# Redesigning a minibinder for a Streptomyces helix-turn-helix protein

The surface our binder covers on this Streptomyces helix-turn-helix protein is mostly helical, a stretch of leucines, valines and isoleucines with charged residues around it.

Target sequence: MDTPDIPGEQDLARVVAALTDQIKALDRTPEGLIDFDHIESTTGIAADTVRRLFAGEAVTSEELNHSFPERLQFLRRTHPRDDGKKYSAEQLAQRVGIARATMTALINGTRNPNLDVNTSLERLFGVTPGFFTMSGEEALVKALERVSDQVLVLAQLKGIRIEHLALRGSIAAGDDELAQELRAALLSGLAPPARAAGPQPEDTELRELTDTMRALPAGRRRSVLNVVRGVLGLANDDVPGGTDHVKR

Starting 92-residue binder: MDRRRERIDDRIFDVILFILQKMNRGEDVSEDEYEERIENFSPLEFVIFFIRMLIMLEHIARRGYNKEPADKLLDLLLKVAERFARRRRRRR

Here is the predicted structure of the unmutated complex.
């Protein structure tokens, strides 16, 4: 009977567990991978509260679910005006288009905001829509899912073997002219690997890189290819214009 | 050998993570911050980093969040890469 009573509690527990597993698989720690201060900045939930969650400590609904006045005061403190000063009640009222007395009541918590006020404040402070209306659990799930997504890509990228990619990916890149040009650039600076054996996971990696290259404008594609050739060409002695290998 | 490669991969991972966290915060990565973190890369290490970072930026752009910062970072990455190659050529 430990099922969460709030819709976001089950999702939060799931995301925390999944991200914890990803971090352990990388032989890392939550502190080394999660930007807790940034999560606080985007959710209004204290960085220490989120750290405790990843440490397996109990956190209360009160620590996660701040009132509208608390969230507004957080934004006043953390998102100052361009001159570095906090927005006053008068300035907020003017920018939102309501009476100062109404803004003061909202700040004090004696009046609840309507949707127009929430939307206007979110735009003023430049925060994600829903900052004032999402539960803390929902806000954390969204923030942590972004982290998890980035960590998954980072883990995938850690396994890319450039020296294997150039020599083992030819089947998947067969007739693709862009893939062949990229492969040739990589080969210009790499020694061949030992004999390949078994499945060729580098086919997926070459396809991923080729798709990335194809999404770029033609000028940027050329720049990427030139960078690869230029950097790797420092070790190449057989290419036209490759006189930098001439012995002295 | 495998442990040496793991340390290289971890170093590249840390640089990419640093850049991603800066981008997520809406902060610019300066040329100096870039150069400080890559100055001791060999050409092969830099190409591995460059390709991994390129794939990461495209992944982020496809998801629609941070698209404009990712585009700006790609332009900076290309500029720094060209300087990296030029400096290494001069030192040979």
């Amino acid at each position: 009977m430990d099922t969460p009573d709030i819709p976001g509690e089950q999702d939060l527990a799931r995301v925390v567990a999944a991200l914890t597993d990803q971090i352990k698989a990388l032989d890392r720690t939550p502190e080394g991978l999660i930007d807790f201060d940034h999560i606080e900045s985007t959710t209004g939930i204290a960085a220490d509260t989120v750290r405790r969650l990843f440490a397996g400590e109990a956190v209360t609904s009160e620590e996660l679910n701040h009132s509208f006045p608390e969230r507004l005061q957080f934004l006043r403190r953390t998102h100052p005006r361009d001159d570095g000063k906090k927005y006053s009640a008068e300035q907020l009222a003017q920018r939102v288009g309501i009476a100062r007395a109404t803004m003061t009541a909202l700040i004090n918590g004696t009046r609840n905001p309507n949707l127009d006020v929430n939307t206007s404040l979110e735009r003023l402070f430049g925060v994600t829509p829903g900052f004032f209306t999402m539960s803390g659990e929902e806000a954390l799930v969204k923030a942590l899912e972004r982290v998890s997504d980035q960590v998954l890509v980072l883990a995938q990228l850690k396994g890319i073997r450039i020296e294997h990619l150039a020599l083992r990916g030819s089947i998947a890149a067969g007739d693709d002219e862009l893939a062949q040009e990229l492969r040739a650039a990589l080969l210009s600076g790499l020694a061949p690997p030992a004999r390949a054996a078994g499945p060729q996971p580098e086919d997926t990696e070459l396809r991923e890189l080729t798709d990335t290259m194809r999404a770029l404008p033609a000028g940027r594609r050329r720049s990427v290819l030139n960078v690869v050739r230029g950097v790797l060409g420092l070790a190449n002695d057989d290419v036209p214009g490759g006189t930098d290998h001439v012995k002295r | 050998m495998d442990r040496r490669r793991e340390r290289i991969d971890d170093r590249i991972f840390d640089v990419i993570l640093f850049i991603l966290q800066k981008m997520n915060r809406g902060e610019d990565v300066s040329e100096d911050e870039y150069e400080e973190r890559i100055e001791n890369f060999s050409p092969l290490e830099f190409v591995i980093f460059f390709i991994r970072m390129l794939i990461m930026l495209e992944h982020i752009a496809r998801r629609g969040y941070n698209k404009e910062p990712a585009d700006k970072l790609l332009d900076l990455l290309l500029k720094v890469a060209e300087r990296f190659a030029r400096r290494r050529r001069r030192r040979r």

Binder helix 1 lies against target R28, L33 and L154. Helix 3 covers target V153, L157, I162 and L209, while helix 4 follows target R220 to L234. Every structure and outcome here comes from computation, with nothing measured at the bench.

## Trial 1: F50->L/I60->L/N66->E

Q: Binder F50 rests on target V224 and V227, while I60 and N66 graze target Q150 and R146, respectively. What do two leucines and a glutamate do?

A: Predicted affinity is higher, and all three changes carry forward. L50 only brushes target V224, V227 and V228, L60 grazes target V153, and E66 has no lasting partner. Binder H59 gains a hydrogen bond to target E208, so removing the ring may let helix 3 settle differently.

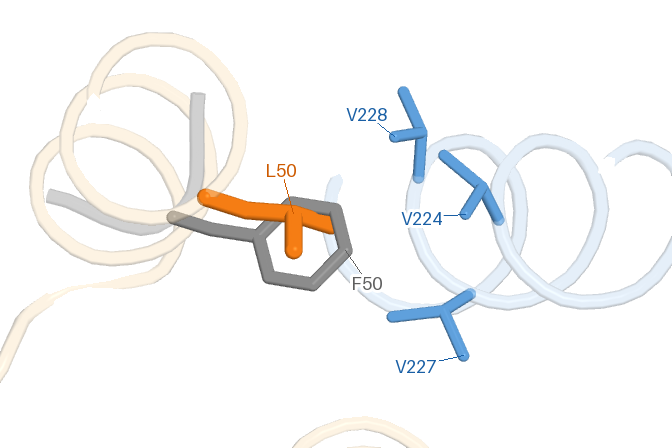
F50->L beside target V224, V227 and V228, with the old side chain gray, the new one orange and target residues blue. Only one of the repeated predictions is pictured each time, with dashes for its possible hydrogen bonds; the discussion ignores those that don't recur across predictions.

## Trial 2: L17->I/H59->F/L74->M

Q: Binder L17 touches target L33, L74 touches target R220, and H59 hydrogen-bonds to target Q156 and E208. How do three nonpolar replacements fare?

A: The variant is predicted to bind worse. I17 keeps its contact and M74 loosens. F59 still meets target V153 and Q156 but cannot form histidine's hydrogen bonds, a plausible cost.

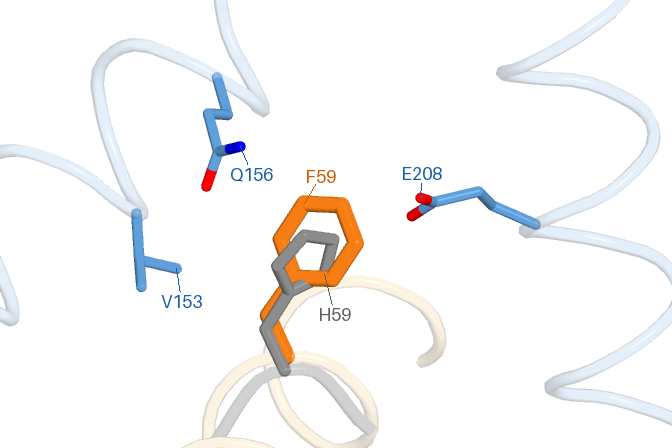
H59->F with target V153, Q156 and E208.

## Trial 3: R5->F/R25->L/I51->K/E58->Q

Q: Binder R5 and R25 form salt bridges with target E163 and D35. I51 nestles against target I162 and L209, and E58 meets target T212. What if all four change charge?

A: Predicted affinity is far lower, and no reliable binding arrangement emerges. Burying lysine among hydrophobic residues is probably costly, as is losing the salt bridges.

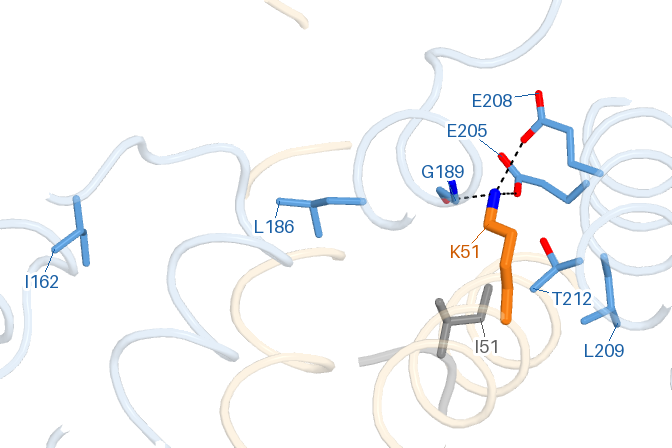
I51->K amid target I162, L186, E208 and L209.

## Trial 4: Q21->N/E58->H/R88->V/R89->Y

Q: Binder Q21 hydrogen-bonds to the backbone of target L33, E58 touches target T212, and both arginines lean on target L234. Does replacing them matter?

A: Predicted binding is about the same. The shorter N21 only grazes target D35, but the other three keep their partners, suggesting tolerant positions.

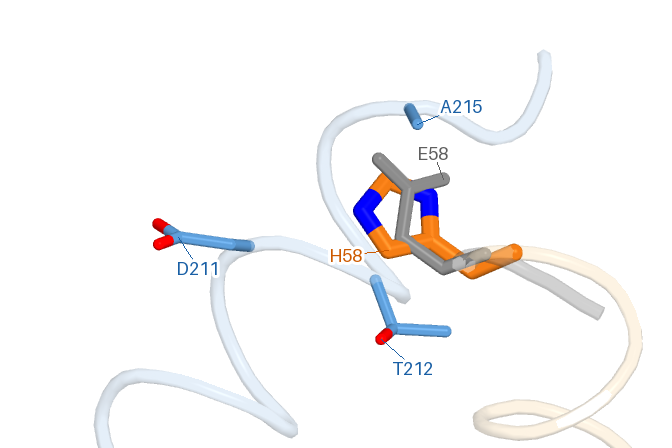
E58->H near target D211, T212 and A215.

## Trial 5: D10->E/F13->L/R52->K

Q: Binder D10 pairs with target R28, and F13 sits among target L26, R28, L33 and L154. R52 hydrogen-bonds to the target backbone at L157 and I160. Are similar side chains interchangeable here?

A: This combination underperforms in silico. E10 keeps the salt bridge but approaches negatively charged target D27. L13 trades the ring's partners for target K158, and K52 loses the bond to target I160. Either loss could matter.

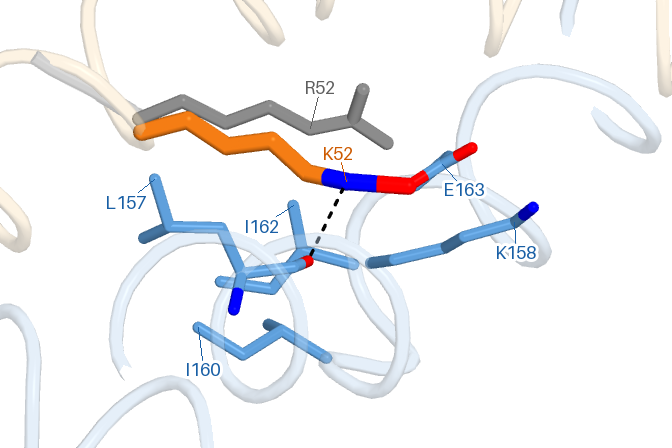
R52->K beside target L157, K158 and I160.

## Trial 6: Q21->E/P43->M/E82->F

Q: Binder Q21 bonds to target L33, P43 contacts target V231 and A235, and E82 skims target V227. What comes of a new acid and two larger hydrophobic groups?

A: The design is predicted to bind far worse, and its placement is too uncertain to read contacts. E21 may contribute, since it cannot donate glutamine's hydrogen bond and would sit near acidic target D35.

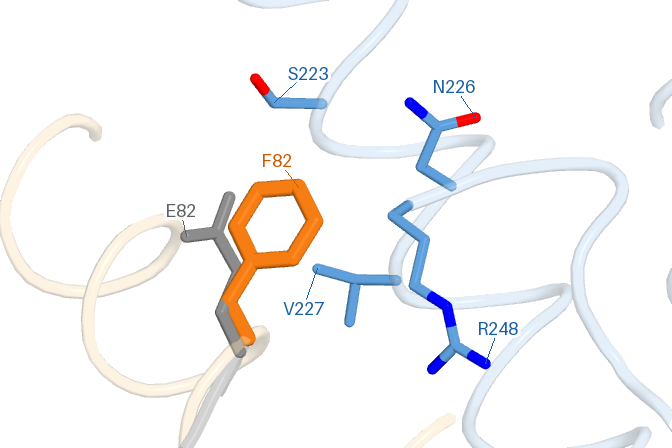
E82->F, laid onto the earlier design's pose, near target S223, N226, V227 and R248.

## Trial 7: R52->K/R63->K/R89->A

Q: Binder R52 grips the target backbone, R63 bridges to target D149 while touching V153, and R89 rests on target L234. What happens without these arginines?

A: Predicted affinity is lower. K52 again misses target I160, K63 touches target D149 without a salt bridge, and A89 has no stable contact. Lysine keeps the charge but may lack the necessary reach and bonding geometry.

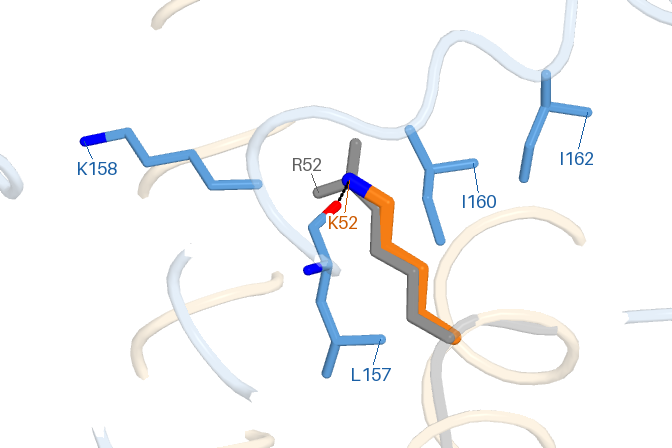
R52->K with target L157, K158, I160 and I162.

## Trial 8: L17->I/E58->N/F84->L

Q: Binder L17, E58 and F84 touch target L33, T212 and V231, respectively. How does reshaping them play out?

A: The computed result is essentially unchanged. I17 and N58 retain their partners, while L84 loses steady contact, hinting that the ring is dispensable. A new salt bridge from binder R62 to target E208 could also be compensating.

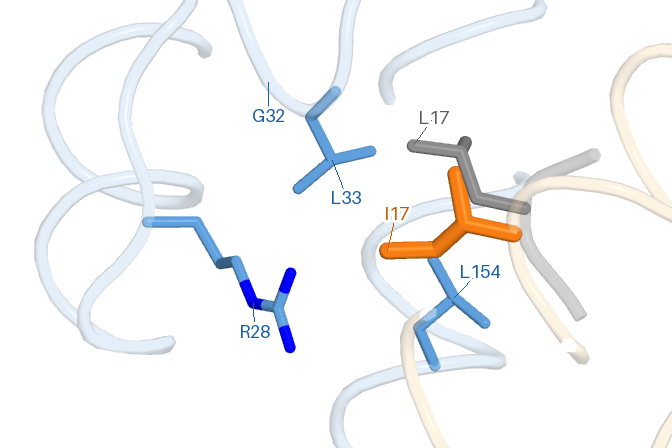
L17->I among target R28, G32, L33 and L154.

## Trial 9: M56->W/H59->Y/R89->M

Q: Binder M56 lies on target V153 and L157, H59 bonds to target Q156 and E208, and R89 meets target L234. What do bigger rings and a methionine bring?

A: They underperform by a wide margin in silico. W56 adds target L154, but Y59 loses the hydrogen bonds and M89 leaves target L234. Extra bulk apparently cannot replace those interactions.

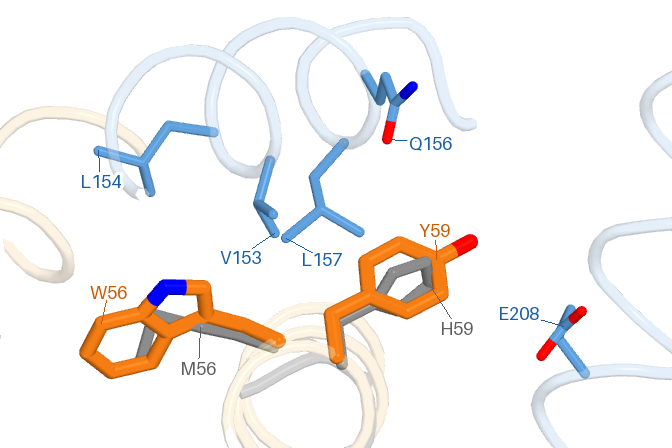
M56->W/H59->Y facing target V153, L154, Q156, L157 and E208.

## Trial 10: I16->Y/L20->I/R63->Y/F84->I

Q: Binder I16 touches target L157, L20 touches target Q150 and L154, R63 pairs with target D149, and F84 covers target V231. How do tyrosines and isoleucines compare?

A: The variant is predicted to bind worse. Y16 adds target L154, I20 holds its contacts, and I84 disengages. Y63 stays against target D149 but is uncharged, and binder D10 also loses its bridge to target R28. The missing charge pairs may outweigh the added packing.

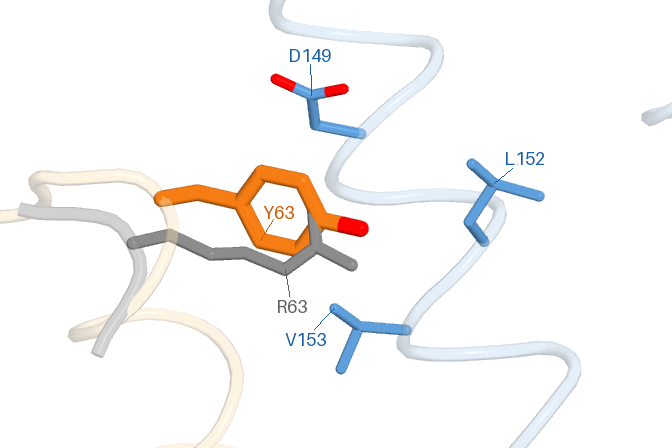
R63->Y by target D149, L152 and V153.

## Trial 11: P43->K/I51->V/Y65->I/A81->F

Q: Binder P43 meets target V231 and A235, I51 meets target I162 and L209, Y65 hydrogen-bonds to target Q150, and A81 touches target V227. What follows from changing all four?

A: Predicted affinity is much lower. V51 and F81 keep their partners, K43 retains only target V231, and I65 loses its hold. Binder H59 also stops bonding to target E208. The lost hydrogen bonds and a charge beside valine are possible causes.

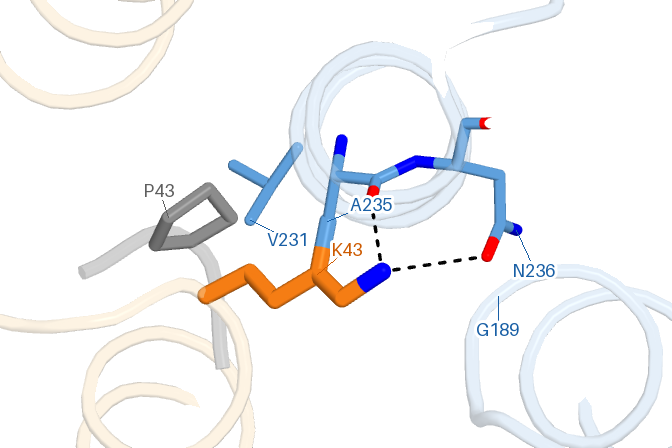
P43->K near target G189, V231, A235 and N236.

## Trial 12: I51->L/I55->V/E58->Q/R88->V

Q: Binder I51 contacts target I162 and L209, and I55 contacts target L157, I160, E208 and L209. E58 and R88 touch target T212 and L234. What if the isoleucines are reshaped and both charges removed?

A: The variant outperforms in silico and becomes the best design so far, with all four changes kept. L51 rests on target L209, and V55 on target L157, I160 and T212. Q58 keeps its partner, while V88 makes only glancing contact. Binder R92 gains a hydrogen bond to the backbone of target L234. The fit may be easier, though no single change can take the credit.

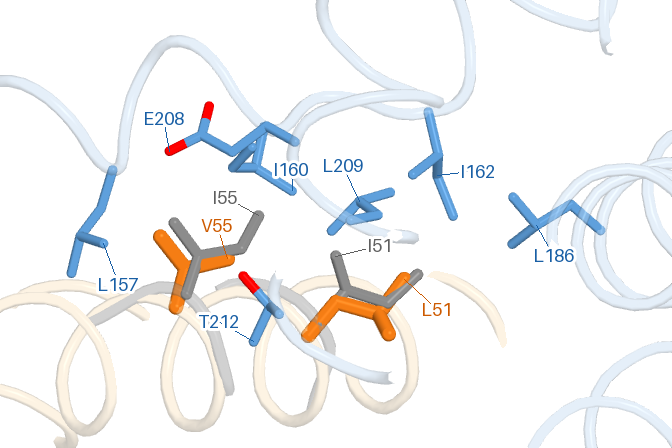
I51->L/I55->V against target L157, I160, I162, L209 and T212.

## Trial 13: L20->K/L54->E/R63->E

Q: Binder L20 contacts target Q150 and L154, L54 contacts target V224, and R63 pairs with target D149. What do two new charges and a reversal do?

A: The design is predicted to bind far worse, and the binder shifts. K20 loses target L154, E54 merely skims target M213 and V224, and E63 approaches target D149. Repulsion and charges on hydrophobic surface are likely penalties.

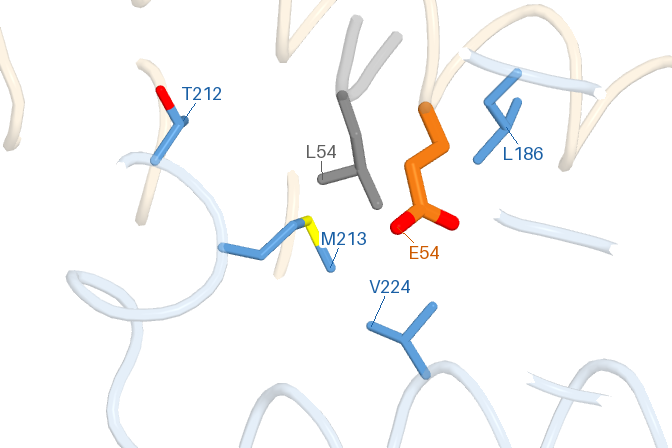
L54->E amid target L186, T212, M213 and V224.

## Trial 14: P43->L/R52->F/R63->E

Q: Binder P43 touches target A235, R52 bonds to target L157 and I160, and R63 bridges to target D149. How do leucine, phenylalanine and glutamate fare?

A: Predicted affinity falls sharply, again with a displaced binder. L43 grazes target V231, E63 has no settled partner, and F52 lies on target L157 without hydrogen bonds. The arginines probably help position helix 3.

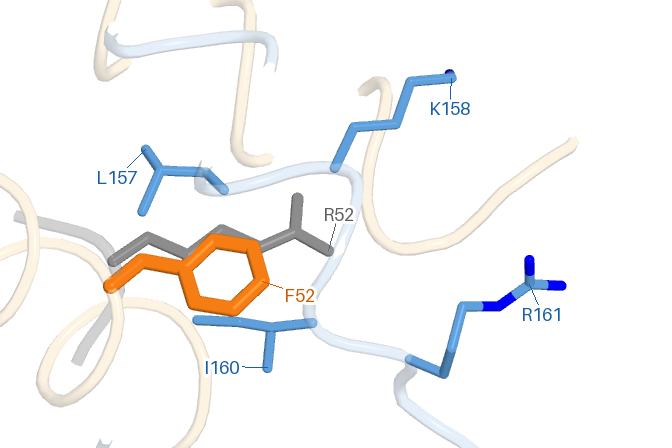
R52->F beside target L157, K158, I160 and R161.

## Trial 15: D10->F/R63->I/R89->N

Q: Binder D10 and R63 pair with target R28 and D149, and R89 leans on target L234. What if all three become neutral?

A: The variant underperforms heavily in silico. F10 lies against target D27 and R28, while I63 and N89 only brush target D149 and G230. Packing seems a poor substitute for the salt bridges.

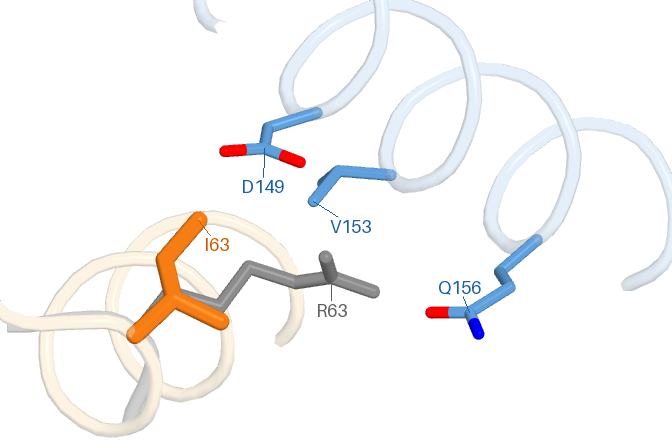
R63->I near target D149, V153 and Q156.

## The final design: F50->L/I51->L/I55->V/E58->Q/I60->L/N66->E/R88->V

The best design overall combines the changes from trials 1 and 12 and is predicted to bind far better than the start.

Final sequence: MDRRRERIDDRIFDVILFILQKMNRGEDVSEDEYEERIENFSPLEFVIFLLRMLVMLQHLARRGYEKEPADKLLDLLLKVAERFARRVRRRR

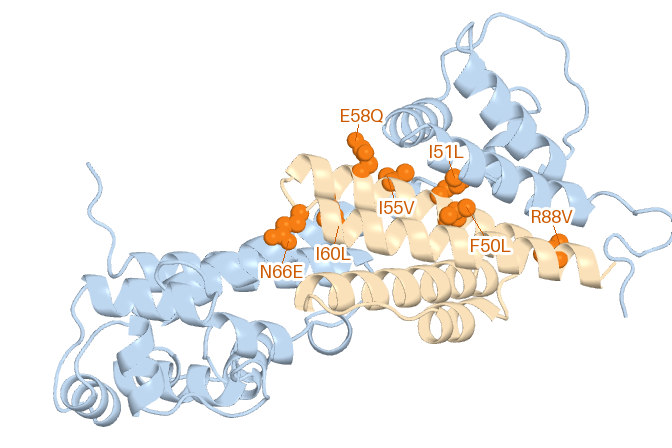
The final complex, with the target pale blue, the binder pale orange and side chains that differ from the start as orange spheres.

## What this target wants

Because the changes come in groups, lessons about single positions are inferences. The predictions favor medium-sized or small hydrophobic side chains along binder helix 3, namely L50, L51, L54, V55 and M56. On helix 1, they favor aromatic F13 and nonpolar L20 against target L154.

Around that core, they favor specific polar partners: binder R52 for the backbone of target L157 and I160, R63 for target D149, H59 for target E208, Y65 for target Q150, and D10 for target R28. Binder positions 58 and 88 appear more forgiving.

Designs fare worse in the predictions when they put charges at binder positions 20, 43, 51 or 54, place an acid near target D35 or D149, or replace binder R52, H59 or R63, even with a similar side chain.